Changing a minibinder against a DUF3368 protein

The target was a DUF3368 domain-containing protein from Thiotrichaceae.

Target sequence: MIVVSNASPVIFLSKLGALELLAQCFDEVHIPEAVKTEIGDVVLPEFIQVTAISEFGQHYVSGAIGTLHAGELEAIWLTEEIDADLVILDDLRARQKAKSQNQTVTGILGILMFSKEKGFIEKATFAEYLDALVNVHGMWLSEKLLQKLKQ

Starting binder sequence: MSELEKIFQRSVKDMRRILPKMTPEKKEKLGKKFAFFLGLMLKKKGFSEEEIEATVKGFLKEVEKEIQ

Here is the predicted structure of the unmutated complex.
Amino acid sequence: MIVVSNASPVIFLSKLGALELLAQCFDEVHIPEAVKTEIGDVVLPEFIQVTAISEFGQHYVSGAIGTLHAGELEAIWLTEEIDADLVILDDLRARQKAKSQNQTVTGILGILMFSKEKGFIEKATFAEYLDALVNVHGMWLSEKLLQKLKQ
Amino acid sequence: MSELEKIFQRSVKDMRRILPKMTPEKKEKLGKKFAFFLGLMLKKKGFSEEEIEATVKGFLKEVEKEIQ
């Protein structure tokens, strides 16, 4: 399974020391150059490929800038150029754009839920990461949903 | 080589790197997107409508070869 990621999932997992979850979930992990620029000094493990979009993609991005961030636009375009199975996006407008192009979309919560289901992380670790999503990453989850997911 | 010919050859090279392992349906869909953005690039650079039309048509012929 080939995935393209936006910046926020990489930043979040880096803060948790959990970037290796991406290698456990996926066979190939790509980030576009705009995402690499956005994440700055984050040290990336070797399995995360920085992959350039073509000149066609550069014109797509420049024509659509201001509708979404450059990293999101590059991720959406790169997903098509490498025939990726999945793109990781959390912003609602970015997710809607990717879905309108028939791309399969997940978010960081989906990555954590999959990791728990596959046994890559234990229930206690998953609960800790859910709390970090809310308290550090700033994702809104209702208290009812948060408690349900922890079960 | 003219600027137009250089752009054409570079576009064909990029397309041939990107499309080969895709299904024919995906090649056609993405190839048409490439042709659209090639046309916009040429317009932004100030090429005539006749030059743009001929170049995009030639590019689409190369995409068709990749589908077949």

All structures and changes in binding described here were predicted by computation, and none was measured.

1. The first step was F37Y, in the binder's second helix, where Phe37 lay against the target's His59, Tyr60 and Trp77. The variant was a better predicted binder and became the working design, the base for further changes. Tyr37 kept those neighbors and also reached the target's Phe56, while the binder's Lys33 settled against the target's Glu80. Tyrosine probably suited this aromatic patch because it preserved the ring while adding a polar tip.

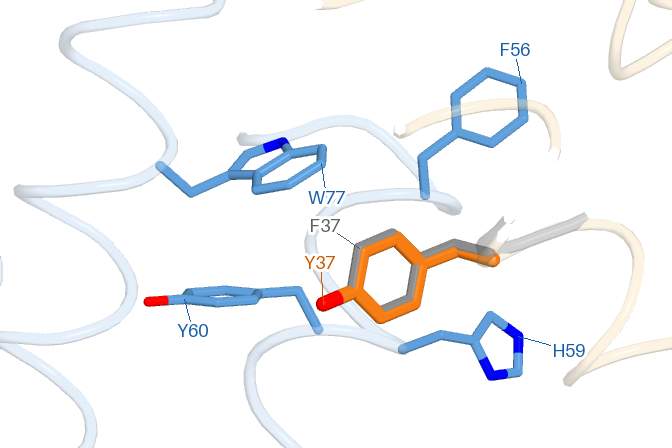
F37Y beside the target's Phe56, His59, Tyr60 and Trp77, with the old side chain in gray, the new one in orange and target residues in blue. Only one of the repeated predictions is pictured each time, with dashes for its possible hydrogen bonds; the text follows the consensus of the predictions, so the two can differ.

2. Next came F34Q/L40K/M41H, all in the second helix. Phe34 had touched the target's Phe56, Trp77 and Glu81, Met41 had touched its Glu55 and His59, and Leu40 had no lasting contact. This combination ranked higher and was carried forward. On the target, Gln34 retained only Phe56 and His41 only His59, while Lys40 stayed free and the binder's Arg10 drew against Glu55. Polar side chains may have suited the acidic surroundings, but the contacts did not single out any one change.

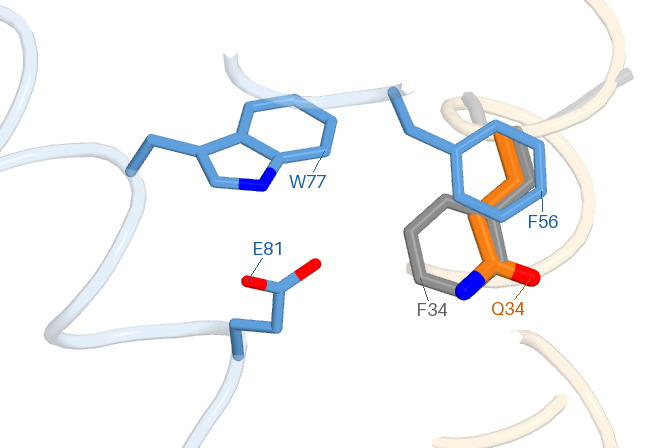
F34Q with the target's Phe56, Trp77 and Glu81.

3. In S11R/K29Q/K33R, the binder gave up Ser11, a first-helix neighbor of the target's Phe56, and Lys29, which hydrogen-bonded to the backbone of the target's Gln101. Lys33 had rested on the target's Trp77 and formed a salt bridge with its Glu80. The result ranked far lower and was dropped. It could not be placed reliably on the target, perhaps because arginine was too bulky at position 11 or the wrong shape at 33.

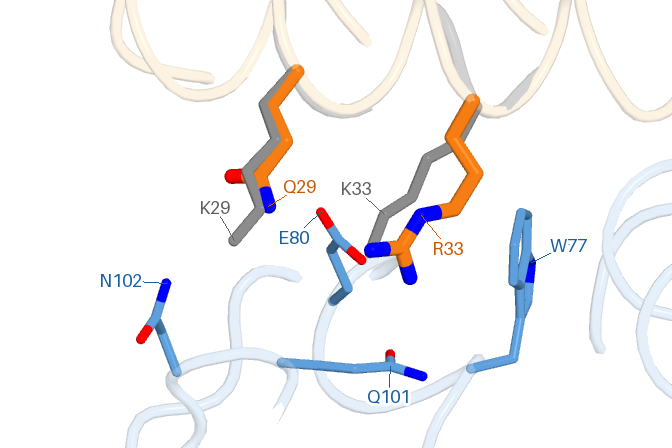
K33R and K29Q, laid onto the earlier design's pose, near the target's Trp77, Glu80, Gln101 and Asn102.

4. R10K/S11N altered the first helix, where Arg10 made a salt bridge with the target's Glu55 and Ser11 met its Phe56. The variant was expected to be a much weaker binder, so the working design stood. Asn11 still met Phe56, but Lys10 only grazed Glu55. The lost salt bridge was a plausible cause, since lysine has arginine's charge without its reach or broad hydrogen-bonding end, although Asn11 could have contributed.

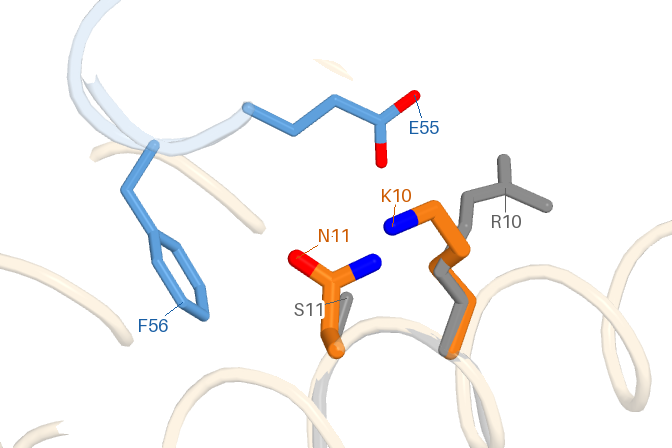
R10K and S11N with the target's Glu55 and Phe56.

5. K33T/Y37F shortened the lysine lying across the target's Trp77 and Glu80 and removed the hydroxyl from the ring beside its His59, Tyr60 and Trp77. This was a far poorer predicted binder and was set aside. No dependable bound arrangement emerged. The pair undid the first step's gain, and threonine was probably too short, as well as uncharged, to stand in for lysine.

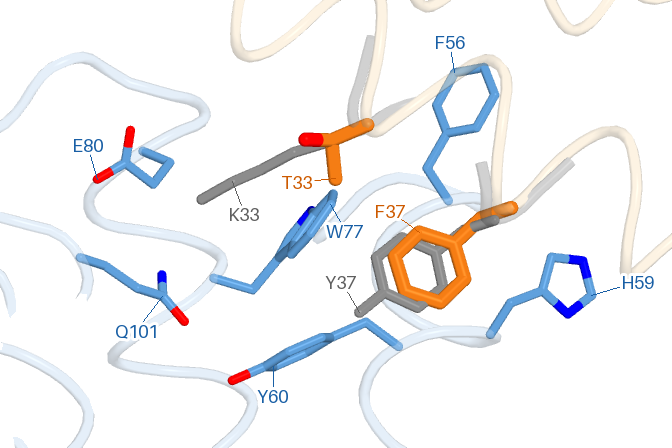
Y37F and K33T among the target's Phe56, His59, Tyr60, Trp77, Glu80 and Gln101.

6. The single change H41I replaced a histidine that touched the target's His59. The variant was predicted to bind more weakly and was not kept. Ile41 reached both His59 and Glu55 on the target, but the binder's Arg10 fitted less closely against Glu55 and its Lys29 lost the backbone hydrogen bond. A branched hydrocarbon may have been a poorer neighbor than histidine for this polar spot.

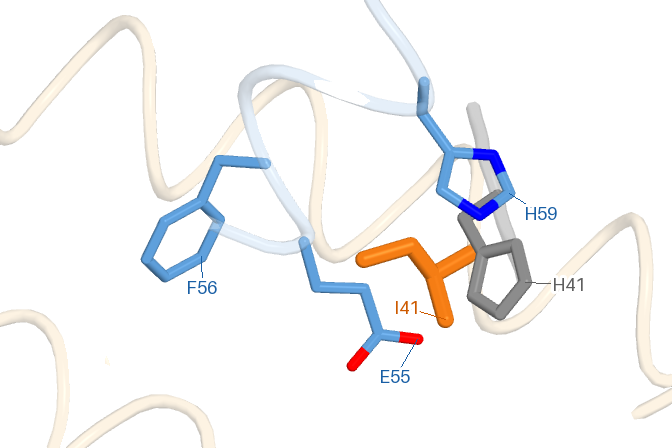
H41I with the target's Glu55, Phe56 and His59.

7. K33E/Q34L reversed the charge of the lysine next to the target's Trp77 and Glu80, and put leucine where glutamine had met its Phe56. The design ranked far lower and was discarded. Its position on the target was uncertain. Repulsion between the new Glu33 and the target's Glu80 was a likely cause, though the leucine's effect could not be separated.

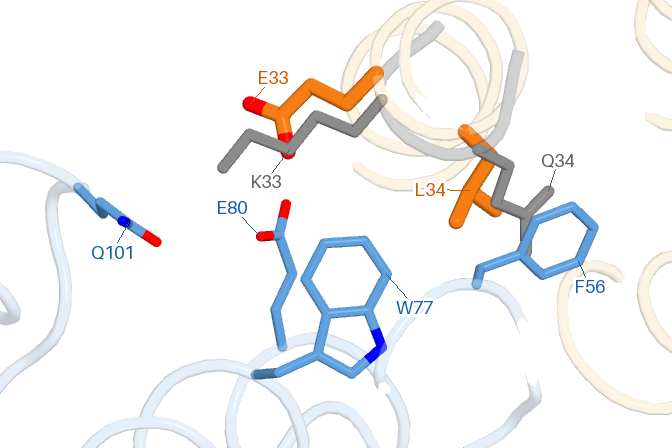
K33E and Q34L, laid onto the earlier design's pose, with the target's Phe56, Trp77, Glu80 and Gln101.

8. M22F/L30F introduced two rings. Met22, in the loop after the binder's first helix, had touched the target's Glu81, and Leu30, in the second helix, its Trp77 and Glu80. Predicted to bind more tightly, this variant became the working design. Both positions kept their partners, with Phe22 adding the target's Asp83 and Phe30 its Glu81. The binder's Lys26 gained a hydrogen bond to the Glu80 backbone, although its Lys29 lost the bond to Gln101 and its Lys33 lay less snugly on Glu80. Together, the broad rings probably covered the tryptophan and the carbon stems of the acidic side chains more fully.

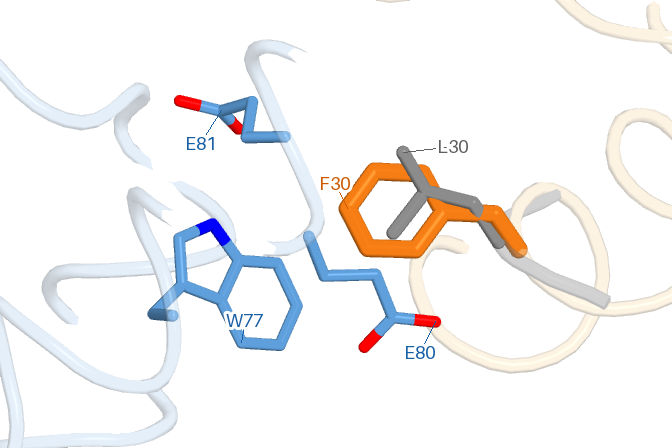
L30F with the target's Trp77, Glu80 and Glu81.

9. Q34A/L38A trimmed two second-helix residues, Gln34, which rested against the target's Phe56, and Leu38, which only brushed it. The outcome was a much poorer predicted binder, and the working design stayed. Both alanines contacted Phe56, as did the binder's Asp14 and Met15, but Lys33 lost a hydrogen bond to the target's Gln101. The smaller side chains may have let the helices shift or weakened the binder's own core.

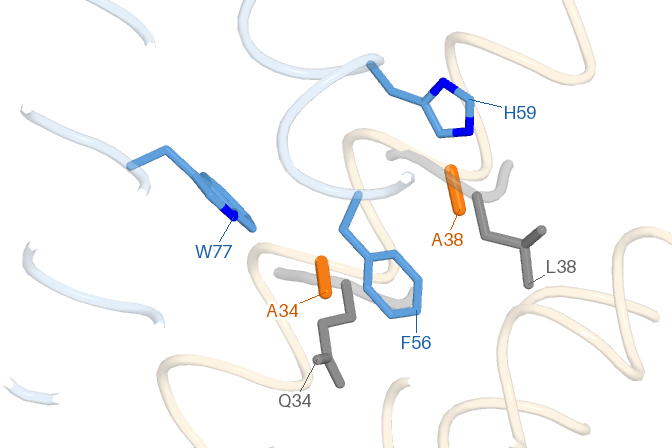
Q34A and L38A with the target's Phe56, His59 and Trp77.

10. H41I was then tried on the design carrying Phe22 and Phe30, where His41 still touched the target's His59. It ranked lower, and histidine remained. Ile41 again added the target's Glu55, while the binder's Tyr37 and Lys44 reached the target's Phe56 and His59, respectively. These added contacts did not explain the decline, but the repeat supported a preference for histidine over isoleucine here.

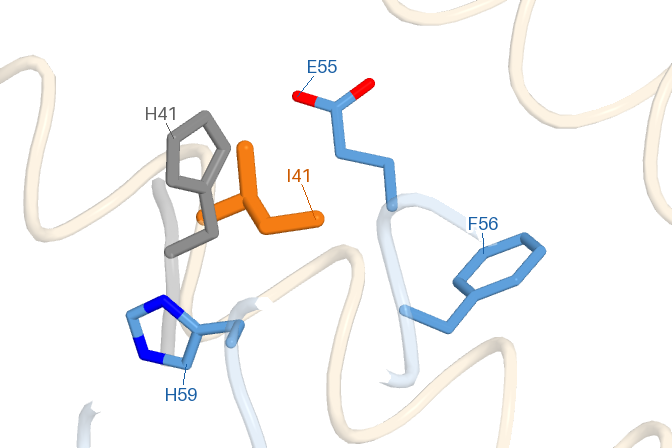
H41I beside the target's Glu55, Phe56 and His59.

11. K26N/F59L involved two helices. Lys26, in the second, bonded to the target's Glu80 backbone and paired with its Asp83, while the binder's Phe59, in the third, leaned on the target's Phe56. The variant was predicted to bind far more weakly and was left behind. No trustworthy complex was obtained. Asparagine could not supply the salt bridge and leucine offered no ring, so either loss might have mattered.

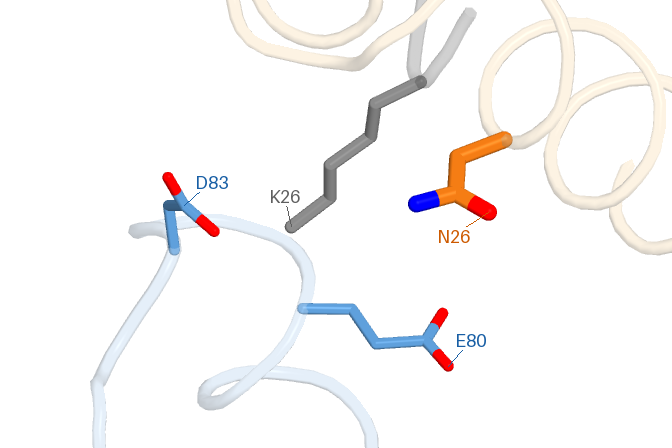
K26N with the target's Glu80 and Asp83.

12. The next step was F30K/K33E/L38F. On the target, Phe30 had covered Trp77, Glu80 and Glu81, Lys33 had engaged Trp77, Glu80 and Gln101, and Leu38 had skimmed Phe56. This design ranked far lower and was not adopted. With its placement unresolved, the reason could only be inferred: it removed a covering ring and again set a negative charge near Glu80.

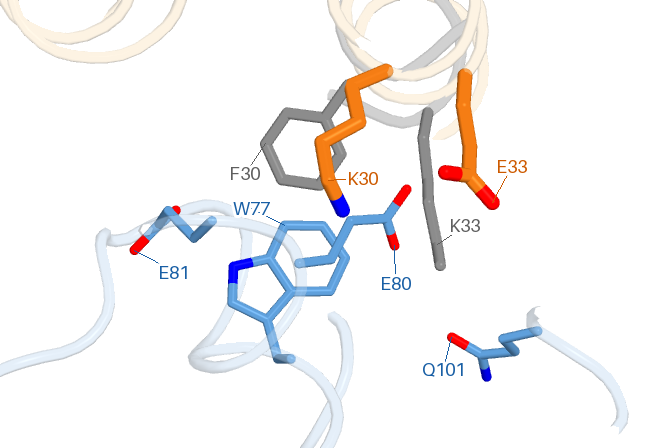
F30K and K33E, laid onto the earlier design's pose, with the target's Trp77, Glu80, Glu81 and Gln101.

13. K6Q changed a first-helix lysine that had no persistent contact with the target. The variant ranked about the same, and the working design kept Lys6. Gln6 found no steady partner either, suggesting that this position lay outside the interface.

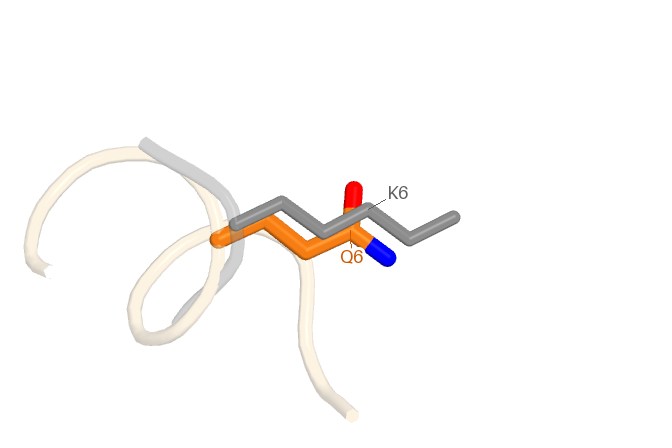
K6Q, with no target residue close enough to be drawn.

14. D14E/H41I/K61E made a change in each helix. Asp14 had lightly touched the target's Ser54, Glu55 and Phe56, His41 had met its His59, and Lys61 had no regular partner. Expected to be a much weaker binder, the variant was dropped. Glu14 lay against Ser54 and hydrogen-bonded to the Glu55 backbone, close to that residue's negative charge, and Ile41 touched Glu55 and His59. H41I had already been unfavorable alone and probably contributed, but the shares of the two glutamates were unclear.

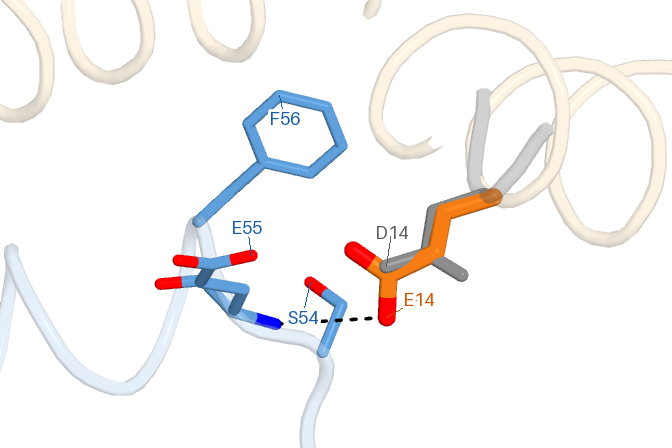
D14E with the target's Ser54, Glu55 and Phe56.

15. K33R/F59W enlarged two binder residues: Lys33, in contact with the target's Trp77, Glu80 and Gln101, and Phe59, next to its Phe56. The pair ranked far lower and was not retained. The bound geometry could not be established. Preserving charge and aromatic character was not enough, possibly because one or both sites had little spare room.

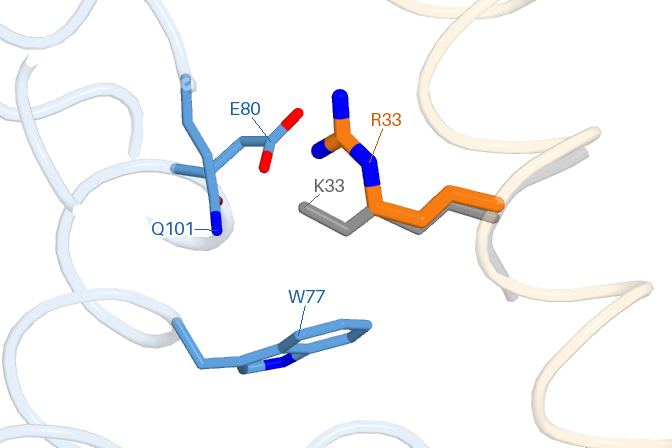
K33R, laid onto the earlier design's pose, with the target's Trp77, Glu80 and Gln101.

16. S11W/F30D/K33L replaced the serine by the target's Phe56, the ring over its Trp77, Glu80 and Glu81, and the lysine linking its Trp77, Glu80 and Gln101. A far poorer predicted binder resulted, leaving the working design unchanged. There was no reliable complex to inspect. Crowding at position 11, an acid facing acids at 30 and a missing salt bridge at 33 were all plausible causes.

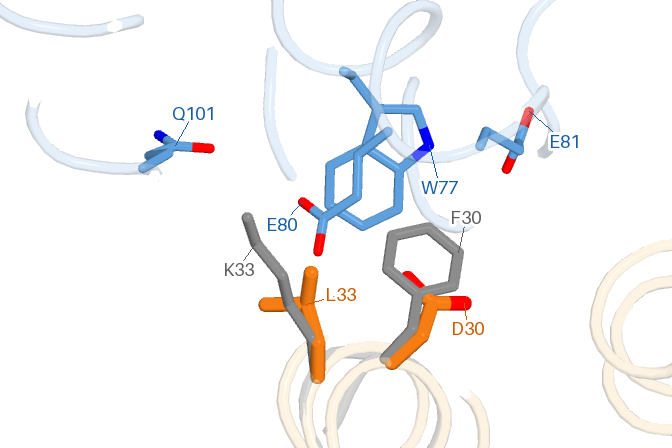
K33L and F30D, laid onto the earlier design's pose, with the target's Trp77, Glu80, Glu81 and Gln101.

17. D14E/K29R lengthened two residues while keeping their charges. Asp14 had only skirted the target's Ser54, Glu55 and Phe56, and Lys29 its Asn102. The variant was expected to be a stronger binder and became the working design. Arg29 formed a salt bridge with the target's Glu80, while Glu14 lay against Ser54 and Glu55 and bonded to the Glu55 backbone despite the nearby like charge. The extra reach may have helped at either site. D14E had also appeared in step 14 with different companions, so its own effect remained unknown.

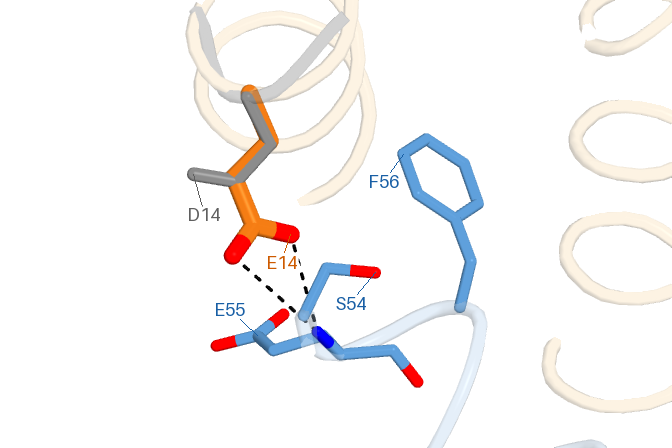
D14E beside the target's Ser54, Glu55 and Phe56.

18. I18Y/K44S changed Ile18, which sat in the first helix against the target's Glu81, and Lys44, which made glancing contact with its Ser62 from the second. The design was predicted to bind much more weakly and was set aside. Tyr18 kept Glu81 and added the target's Ser54, Ser44 had no stable contact, and the binder's Lys33 lost its salt bridge to Glu80. The larger ring may have nudged the binder out of position, though losing a positive charge could also have mattered.

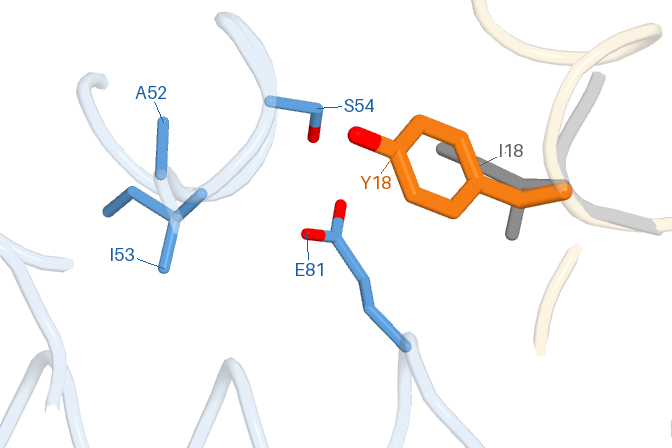
I18Y with the target's Ala52, Ile53, Ser54 and Glu81.

19. E14I/K26N/K33Q neutralized three binder residues. On the target, Glu14 had contacted Ser54 and Glu55, Lys26 had held Asp83 and the Glu80 backbone, and Lys33 had met Trp77, Glu80 and Gln101. The variant ranked far lower and was not kept. It had no convincing placement, probably because two salt bridges and the hydrogen bond from Glu14 were given up together.

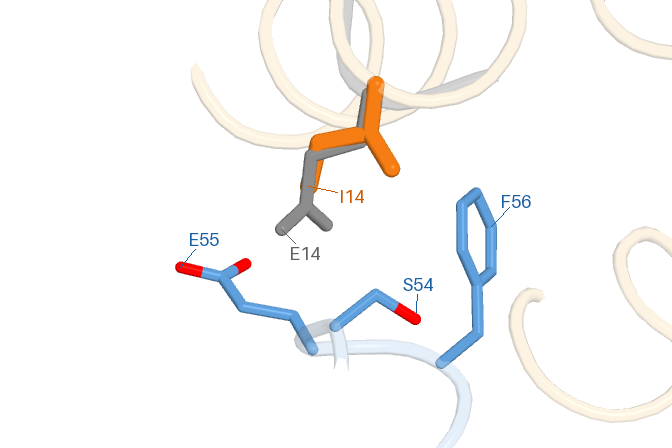
E14I, laid onto the earlier design's pose, with the target's Ser54, Glu55 and Phe56.

The best design overall came from step 17 and carried D14E/M22F/K29R/L30F/F34Q/F37Y/L40K/M41H. It was a far better predicted binder than the start, and its interface was modelled with confidence.

Final binder sequence: MSELEKIFQRSVKEMRRILPKFTPEKKERFGKKQAFYLGKHLKKKGFSEEEIEATVKGFLKEVEKEIQ

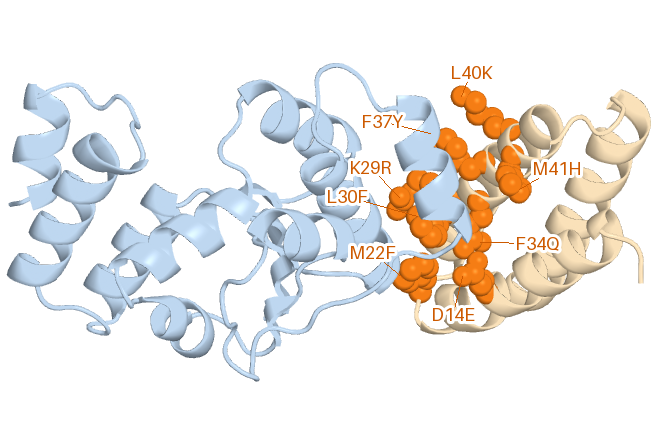
The whole final complex, with the target in pale blue, the binder in pale orange and side chains that differ from the start as orange spheres.

The predictions favored a binder that covered the target's aromatic residues and met the surrounding acids with long, positive side chains. Tyrosine at binder position 37, against the target's His59, Tyr60 and Trp77, was the only gain traced to a single change. Phenylalanines at 22 and 30 were favored as a pair over the target's Trp77, Glu80, Glu81 and Asp83, and histidine was preferred to isoleucine at 41. The binder's Ser11, Gln34 and Phe59 surrounded the target's Phe56, and its Ile18 rested on the target's Glu81.

The favored salt bridges ran from the binder's Arg10 to the target's Glu55, from Lys26 to Asp83, and from Arg29 and Lys33 to Glu80, supported by hydrogen bonds from the binder's Glu14, Lys21 and Lys26 to the target's backbone. Every variant that replaced Lys33 or Lys26 ranked far lower, although each carried other changes. With the same caution, the predictions argued against acids at binder positions 30 and 33, larger side chains at 11 and 18, lysine at 10, replacing Phe59, and trimming 34 and 38 to alanine. Extra contacts alone did not ensure better predicted binding, and the working designs all kept the starting salt-bridging residues in place.